Designing a minibinder against RNA polymerase subunit sigma-70

The target is RNA polymerase subunit sigma-70 from unclassified Bacteroidota, possibly a single domain of it.

Target sequence: MLSGDTQAFRDLYHLHSTSAWNMAMYVCANETLAKDAVQNSFTSVFKYLSSFRFDSSFKTWLLRIVHNESCRIMKQETKYQWTEYEEELKDWRDITFEAEVPINSKELKHEIANVLVKMKHVEALVLKLFYLEEMSMKEITEIMNCTLGNVKVLLYRARKSFKTWIESSNLAEYNERG

Starting binder: MADPLEDLSGFTAEERAALERAADMVRETDPSDARYIAIFMAVILSKSGDPEKQRIILRYLLSSIR

Computed backbone of the complex, before any changes:
Amino acid sequence: MLSGDTQAFRDLYHLHSTSAWNMAMYVCANETLAKDAVQNSFTSVFKYLSSFRFDSSFKTWLLRIVHNESCRIMKQETKYQWTEYEEELKDWRDITFEAEVPINSKELKHEIANVLVKMKHVEALVLKLFYLEEMSMKEITEIMNCTLGNVKVLLYRARKSFKTWIESSNLAEYNERG
Amino acid sequence: MADPLEDLSGFTAEERAALERAADMVRETDPSDARYIAIFMAVILSKSGDPEKQRIILRYLLSSIR
């Protein structure tokens, strides 16, 4: 790779490393596994960057690679499959990747984290991609390798699931405003 | 929309832009779900953990519900 390509890669890394990290943590919920997923993903990006031109956004392409690598690692390390991944609701409330939420156990952020842990992982993932990463439904189909119909159903279910868990949580009083 | 009387002077331009994009998402969400999405977005946008800033963000987003 030419030195100019190395600098371009470094610039892309700095621009997108936070989104890549967030994506890996959304799937892995484990800092060590997420680090592996991100490292492997950027190795793939570095290898294929020169052949990736004039396609969808770089961010969408990157997040697809990170999603696939994260799922592969989870399948190998936890014997998860995509569908089994949806069925298993583990307590993922280890807040190491959310280090900026140390202030109060009753705070809004802690309660949201509790809700997201109780949701099916795929539904929580779609919710985060759509609202946090601001990905369109079309972009989510590319990232998760699924259909637009699948994304619509998952997003609908994610919203309803989130509503159900919020209503059973300490955040119910926020629902009464308005 | 009547501007909510929230004081955004403590927000950077980048933060205000992110808040307005979140408000657009809330406006586009079915009203039966929009309140919960507003709560979700408020937590995420409040990186500093400042409770006052978080409350301002939440009120702004709730005011965006159709």

The structures here are computed, and every gain or loss in binding comes from prediction, with nothing measured.

1. The substitutions I37V, I39L and F40L give a candidate that ranks lower than the starting binder, which remains the incumbent. All three sit in the binder's second helix and stay hydrophobic, though 37 and 40 shrink and 40 loses its ring. Neither sequence is placed reliably on the target, so contacts cannot explain the difference.

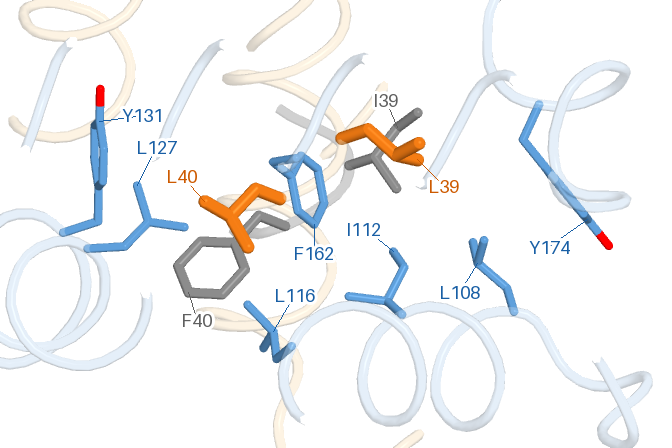
Binder substitutions F40L and I39L near target L108, I112, L116 and F162, with old side chains in gray, new ones in orange and target residues in blue. Each close-up shows one of several predicted models, with close polar atoms joined by dashes; some don't hold up in repeat predictions, and the text doesn't count them.

2. With M25R, I39F and P51A, the candidate ranks far higher and becomes the incumbent. The binder now has a well-defined position on the target. R25, in the first helix, lies against target F130, Y131 and E134 and hydrogen-bonds to the E134 backbone. F39 settles against target I112, L171, Y174 and N175, while A51, in the third helix, makes no lasting contact. Arginine can donate hydrogen bonds that methionine cannot, and a phenyl ring suits a largely nonpolar patch. Both plausibly help, but the credit belongs to the three substitutions together.

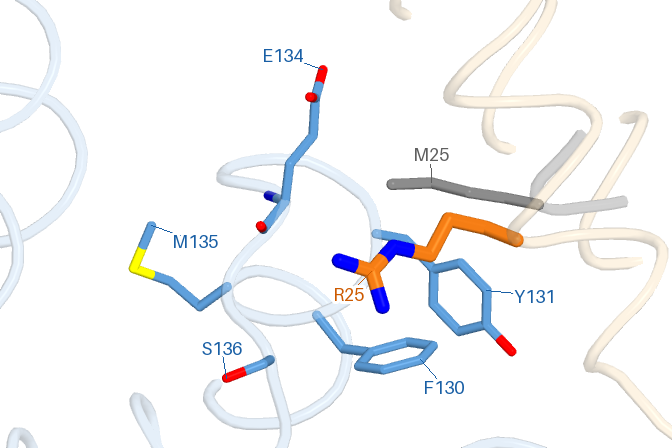
M25R on the binder, with target F130, Y131, E134, M135 and S136.

3. F39M with Q54V is predicted to bind more weakly than the incumbent. M39 touches target I166 and L171, giving up the ring's contacts with I112, Y174 and N175. Binder F40 also trades target I112 for L116 and K128, and binder R35 gains N175. Position 54, in the third helix, only grazes the target either way. The likelier cause is that a slim, flexible methionine covers this patch less well than phenylalanine.

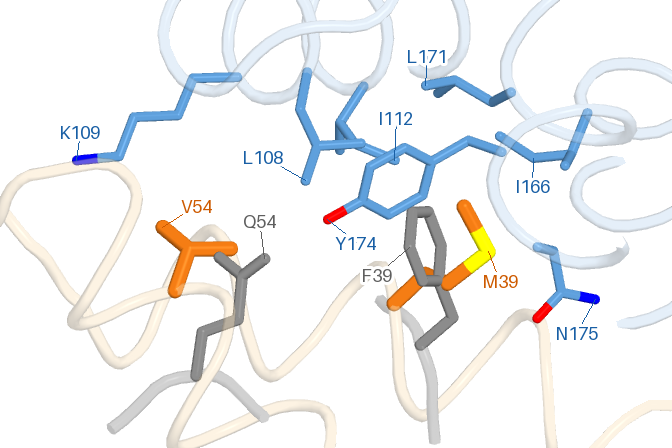
F39M and Q54V, with target L108, K109, I112, I166, L171, Y174 and N175.

4. R21H and I37T together are predicted to be severely damaging, and the binder's placement becomes uncertain. In the incumbent, first-helix R21 forms a salt bridge with target E134, and I37 rests on target Y131. Histidine is shorter than arginine and mostly uncharged, while threonine brings a hydroxyl to a nonpolar contact. Either could account for the drop.

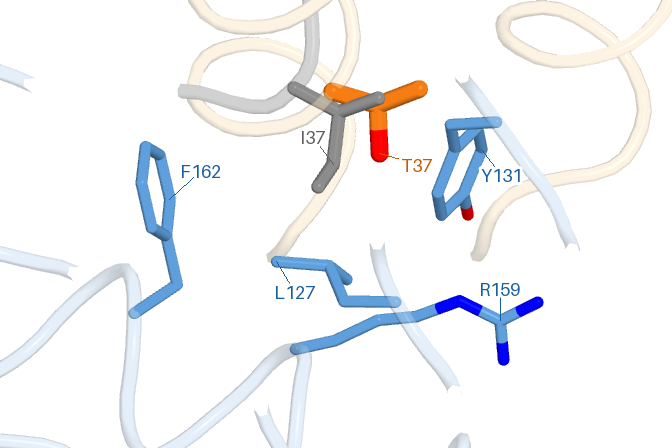
I37T overlaid on the earlier design's pose, with target L127, Y131, R159 and F162.

5. The candidate carrying T29M, S46L and Q54V ranks far lower, with no dependable binding geometry. Binder T29, in the loop before the second helix, had hydrogen-bonded to target Y131, which a methionine side chain is poorly equipped to do. Loop residue S46 had only brushed target K109, and Q54 was similarly marginal. Losing the T29 bond is a reasonable suspect, although bulkier side chains could also disturb the loops.

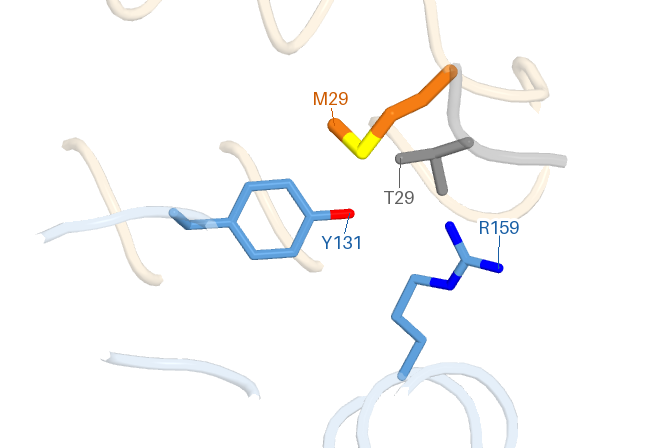
T29M, with target Y131 and R159.

6. Y36I plus F39Y is predicted to bind much more weakly, and the model cannot settle on a complex. Binder Y36 had stretched along target F162, K163, I166 and E167, hydrogen-bonding to E167. Isoleucine has neither that reach nor a hydroxyl. Tyrosine at 39 keeps the ring but may push a polar group toward target I112 and L171. The two effects cannot be separated here.

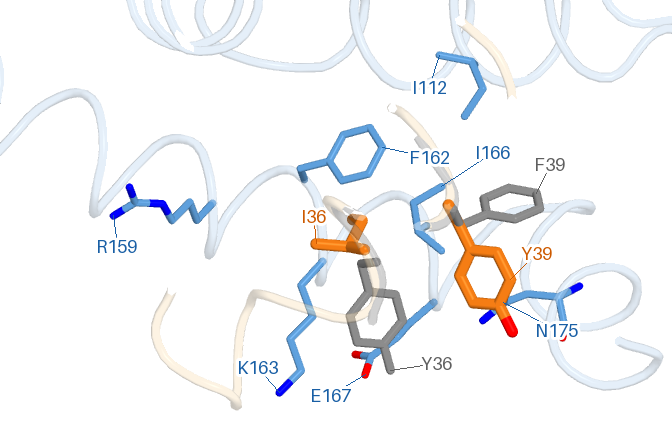
F39Y and Y36I superimposed on the earlier design's pose, with target I112, F162, K163, I166, E167 and N175.

7. Combining R21H, R25K and V43I ranks far below the incumbent. H21 still touches target E134, but the salt bridge is gone. K25 stays against target F130 and Y131 and hydrogen-bonds to the backbone of F130 and M135, losing E134. I43, in the second helix, meets target L108, K109 and I112 just as valine did. The visible losses center on E134, which suggests that this acidic site is better served by arginine's long, charged side chain.

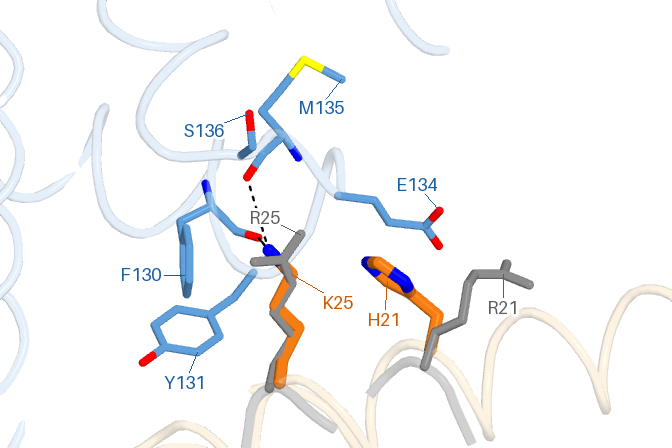
R25K and R21H, with target F130, Y131, E134, M135 and S136.

8. D30N, F40Y and Q54K are predicted to be highly damaging as a set, leaving the binding mode unresolved. Binder loop residue D30 had no persistent target contact, and Q54 hardly any. F40, however, sat among target I112, L127, L132 and F162. Burying a hydroxyl in such greasy surroundings is usually costly, so F40Y is the natural suspect, though it is not tested alone.

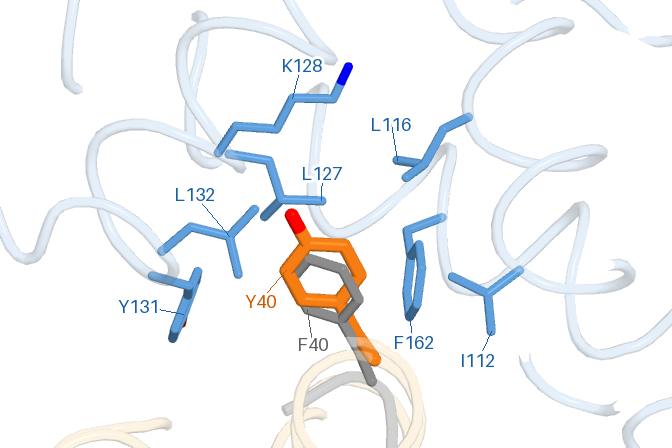
F40Y, with target I112, L116, L127, Y131, L132 and F162.

9. T29S paired with Y36K ranks much lower, and the binder cannot be positioned with confidence. Serine keeps a hydroxyl, so it could in principle preserve the hydrogen bond to target Y131. Lysine might pair with target E167, but it removes the ring that lay along F162 and I166 and brings a positive charge near K163. Taken with Y36I, this hints that the site wants an aromatic side chain.

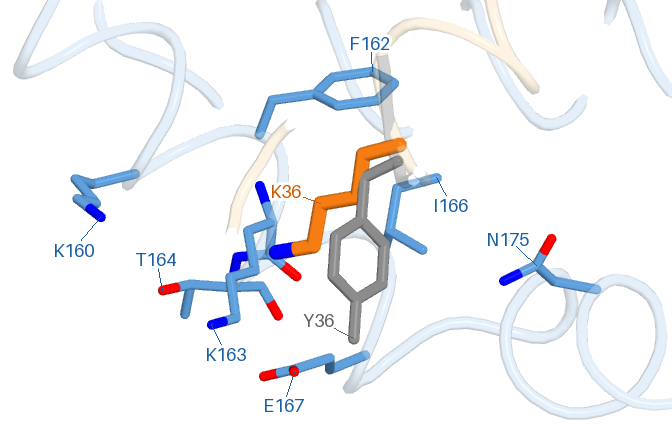
Y36K placed on the earlier design's pose, with target K160, F162, K163, I166 and E167.

10. The I44E and L58F candidate is predicted to bind more tightly and takes over as the incumbent. In the third helix, L58 had no stable target contact, whereas F58 reaches N175 and G178 at the target's C-terminal end. Binder R35 gains contacts with target N175 and E176, including a hydrogen bond to the E176 backbone, while binder R25 loses some contact with E134. E44, in the second helix, touches target L132 as isoleucine did, presumably through its methylene groups. The added contacts may explain the gain, but a contribution from E44 cannot be excluded.

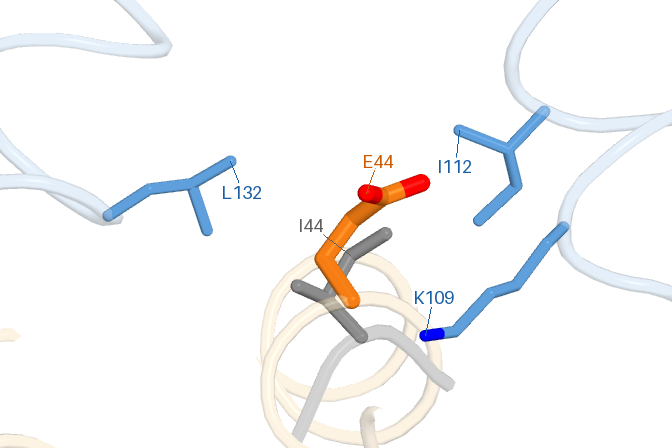
I44E, with target K109, I112 and L132.

11. T12S and S48D are predicted to be tolerated, ranking about level with the incumbent, which stays. Both lie in binder loops, and neither engages the target consistently before or after. That probably explains why even an added negative charge makes little difference.

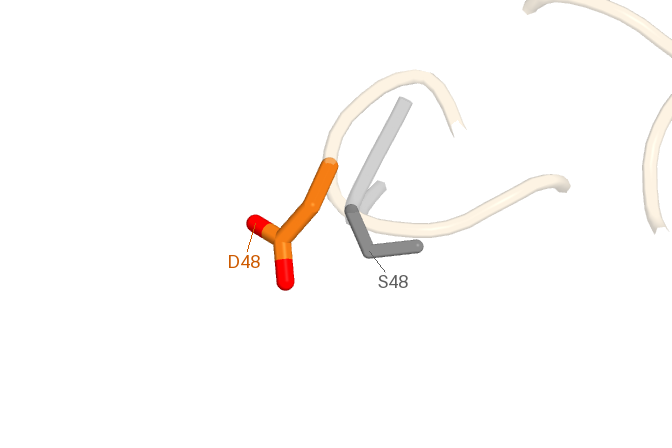
S48D, with no target residue near enough to be drawn.

12. With I37V and F40R, predicted binding is far weaker and no clear docking arrangement emerges. The incumbent's F40 is surrounded by target I112, L116, L127, Y131, L132 and F162, a hydrophobic pocket poorly suited to a charge. Valine also shortens the side chain that rests on target Y131. Arginine looks like the larger disruption, though the pair is judged together.

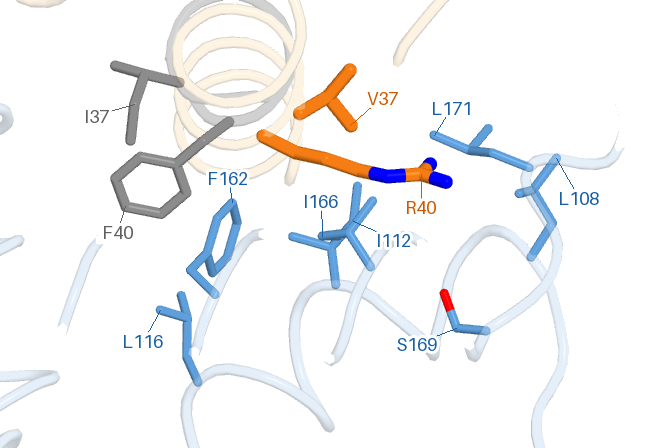
F40R and I37V, with target L108, I112, L116, F162, I166 and L171.

13. A candidate with D33Q, R35Q and K47E ranks lower. Early in the second helix, Q33 still touches target R159 but lacks the aspartate's salt bridge to K160, and binder S32 loses its hydrogen bond to that lysine too. Q35 keeps only a hydrogen bond to the target N175 backbone, where arginine engaged both N175 and E176. In the loop, E47 loses a faint contact with target K109. Neutral glutamines seem to match these polar sites less well than the charged originals.

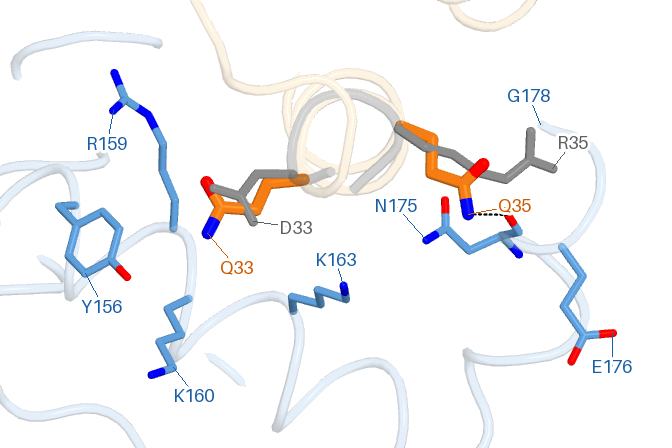
R35Q and D33Q, with target R159, K160, K163, N175 and E176.

14. D33F together with I37L is predicted to do heavy damage, and the modelled placement is unreliable. Phenylalanine replaces an acid that suited target R159 and K160, so the salt bridge cannot form. Leucine keeps the size of isoleucine but branches differently, which could alter the fit against target Y131. The lost charge may contribute, but it was also absent in candidate 13, which fell less far.

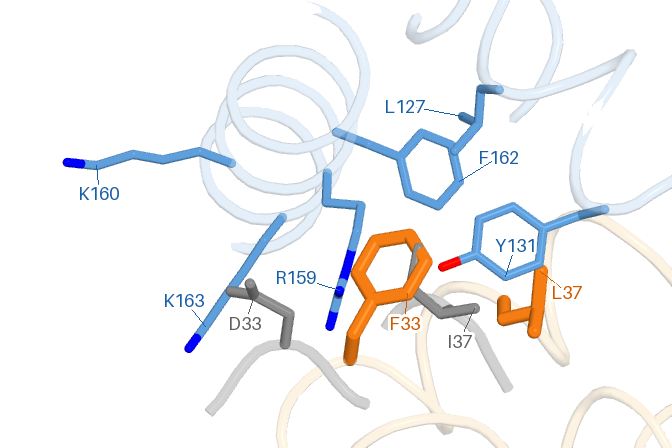
D33F and I37L, with target Y131, R159, K160 and F162.

15. Reverting two positions with R25M and F58L ranks far lower and leaves the complex poorly defined. Methionine cannot reproduce the incumbent's hydrogen bonds from R25 to the backbone of target E134 and M135, and leucine removes the ring beside target N175 and G178. Candidate 2 docked convincingly with L58, so the loss of R25 is probably the more serious one.

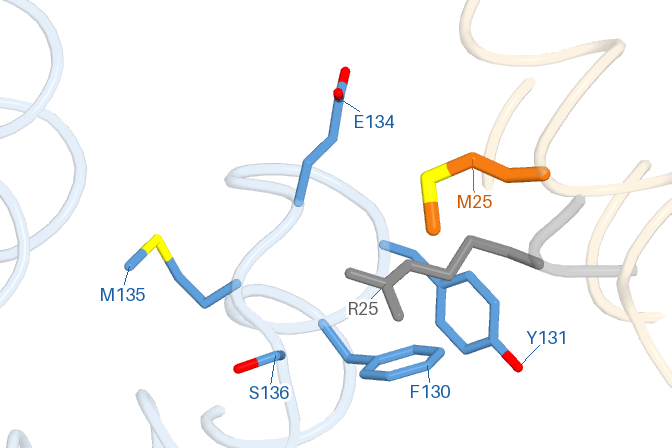
R25M, with target F130, Y131, E134, M135 and S136.

16. I37A, E44I and F58L yield much weaker predicted binding, without a trustworthy structure of the complex. The last two substitutions restore the residues of candidate 2, so this is simply that design with I37A. Since candidate 2 was well placed, the alanine is what costs it that placement. A lone methyl group is probably too small to keep up the contact with target Y131.

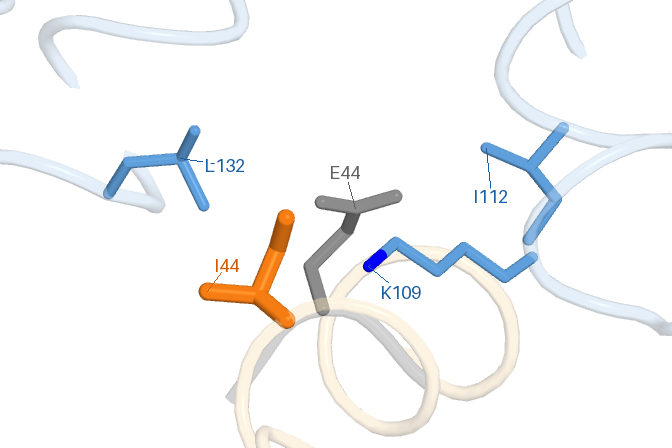
E44I, with target K109, I112 and L132.

17. I37P with M41L is predicted to be strongly damaging. Both second-helix positions still touch target Y131, P37 adds R159, and binder R25 regains contact with E134. However, binder S32 loses its hydrogen bonds to target K160 and K163, and binder D33 slips off R159. Proline lacks a backbone NH and may distort the start of the helix, which would fit these nearby losses, although a role for L41 remains possible.

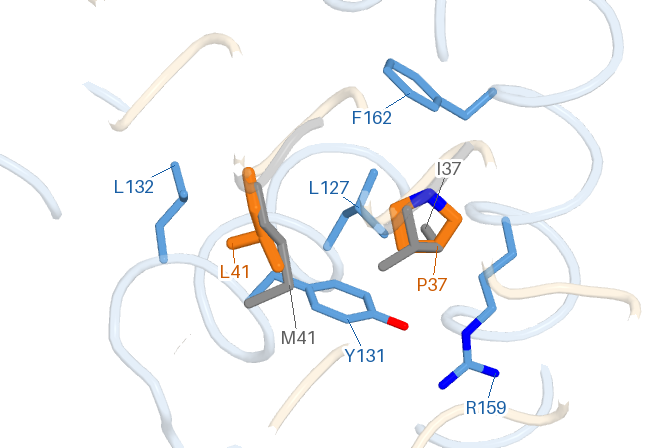
I37P and M41L, with target L127, Y131, L132, R159 and F162.

18. The R25F and F58Y candidate ranks far lower, and its position on the target is uncertain. A ring at 25 might seem suited to target F130 and Y131, but it cannot donate hydrogen bonds to the backbone of E134 and M135. Y58 adds a hydroxyl to the ring that met target N175 and G178, with unknown effect. As with methionine, nonpolar bulk at 25 appears to be no replacement for arginine.

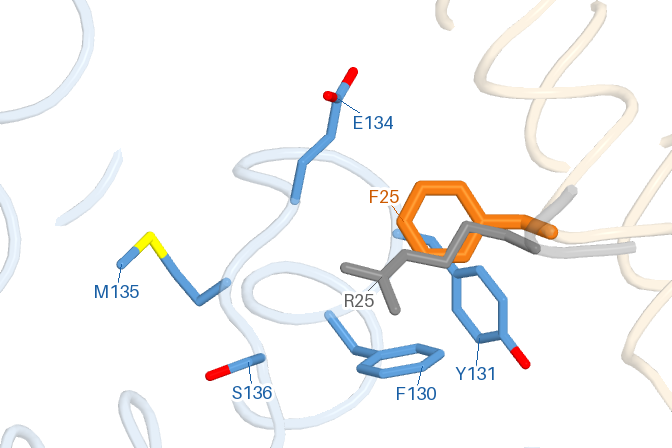
R25F, with target F130, Y131, E134, M135 and S136.

The best design overall is candidate 10, which carries M25R, I39F, I44E, P51A and L58F and ranks far above the starting binder.

Final sequence: MADPLEDLSGFTAEERAALERAADRVRETDPSDARYIAFFMAVELSKSGDAEKQRIIFRYLLSSIR

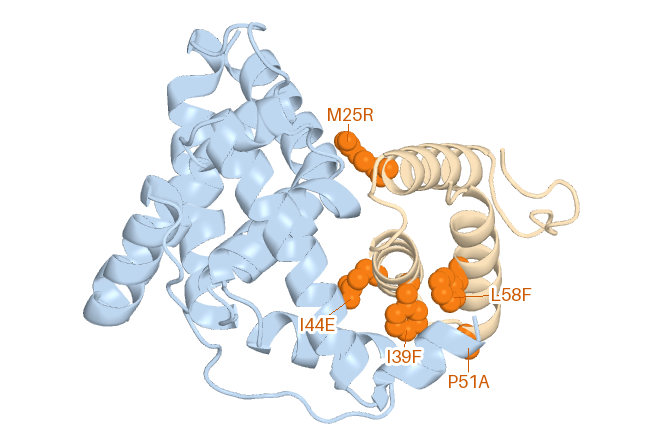
The whole final complex, with the target in pale blue, the binder in pale orange and side chains that differ from the start as orange spheres.

The predictions favor a binder whose second helix presents a hydrophobic, aromatic face, though most positions were tested only in combination. Binder F40 fills the pocket of target I112, L116, L127, Y131, L132 and F162, and binder F39 covers target I112, I166, L171 and Y174. Position 36 favors tyrosine, with its ring along target F162 and I166 and a hydrogen bond to E167. Isoleucine at 37 suits target Y131, with binder M41 and V43 extending the nonpolar face.

Around this core, the predictions favor matched polar groups: binder R21 for target E134, R25 for the backbone of E134 and M135, T29 for Y131, S32 and D33 for K160, and R35 for N175 and E176. Binder F58, favored together with E44, extends the interface to the target's C-terminal end.

The predictions argue against hydroxyls or charges at binder positions 39 and 40, losing the rings at 36, 39 or 40, shrinking 37 or making it proline, and replacing the charged residues at 21, 25, 33 and 35. Loop positions 12 and 48 appear to leave room for variation.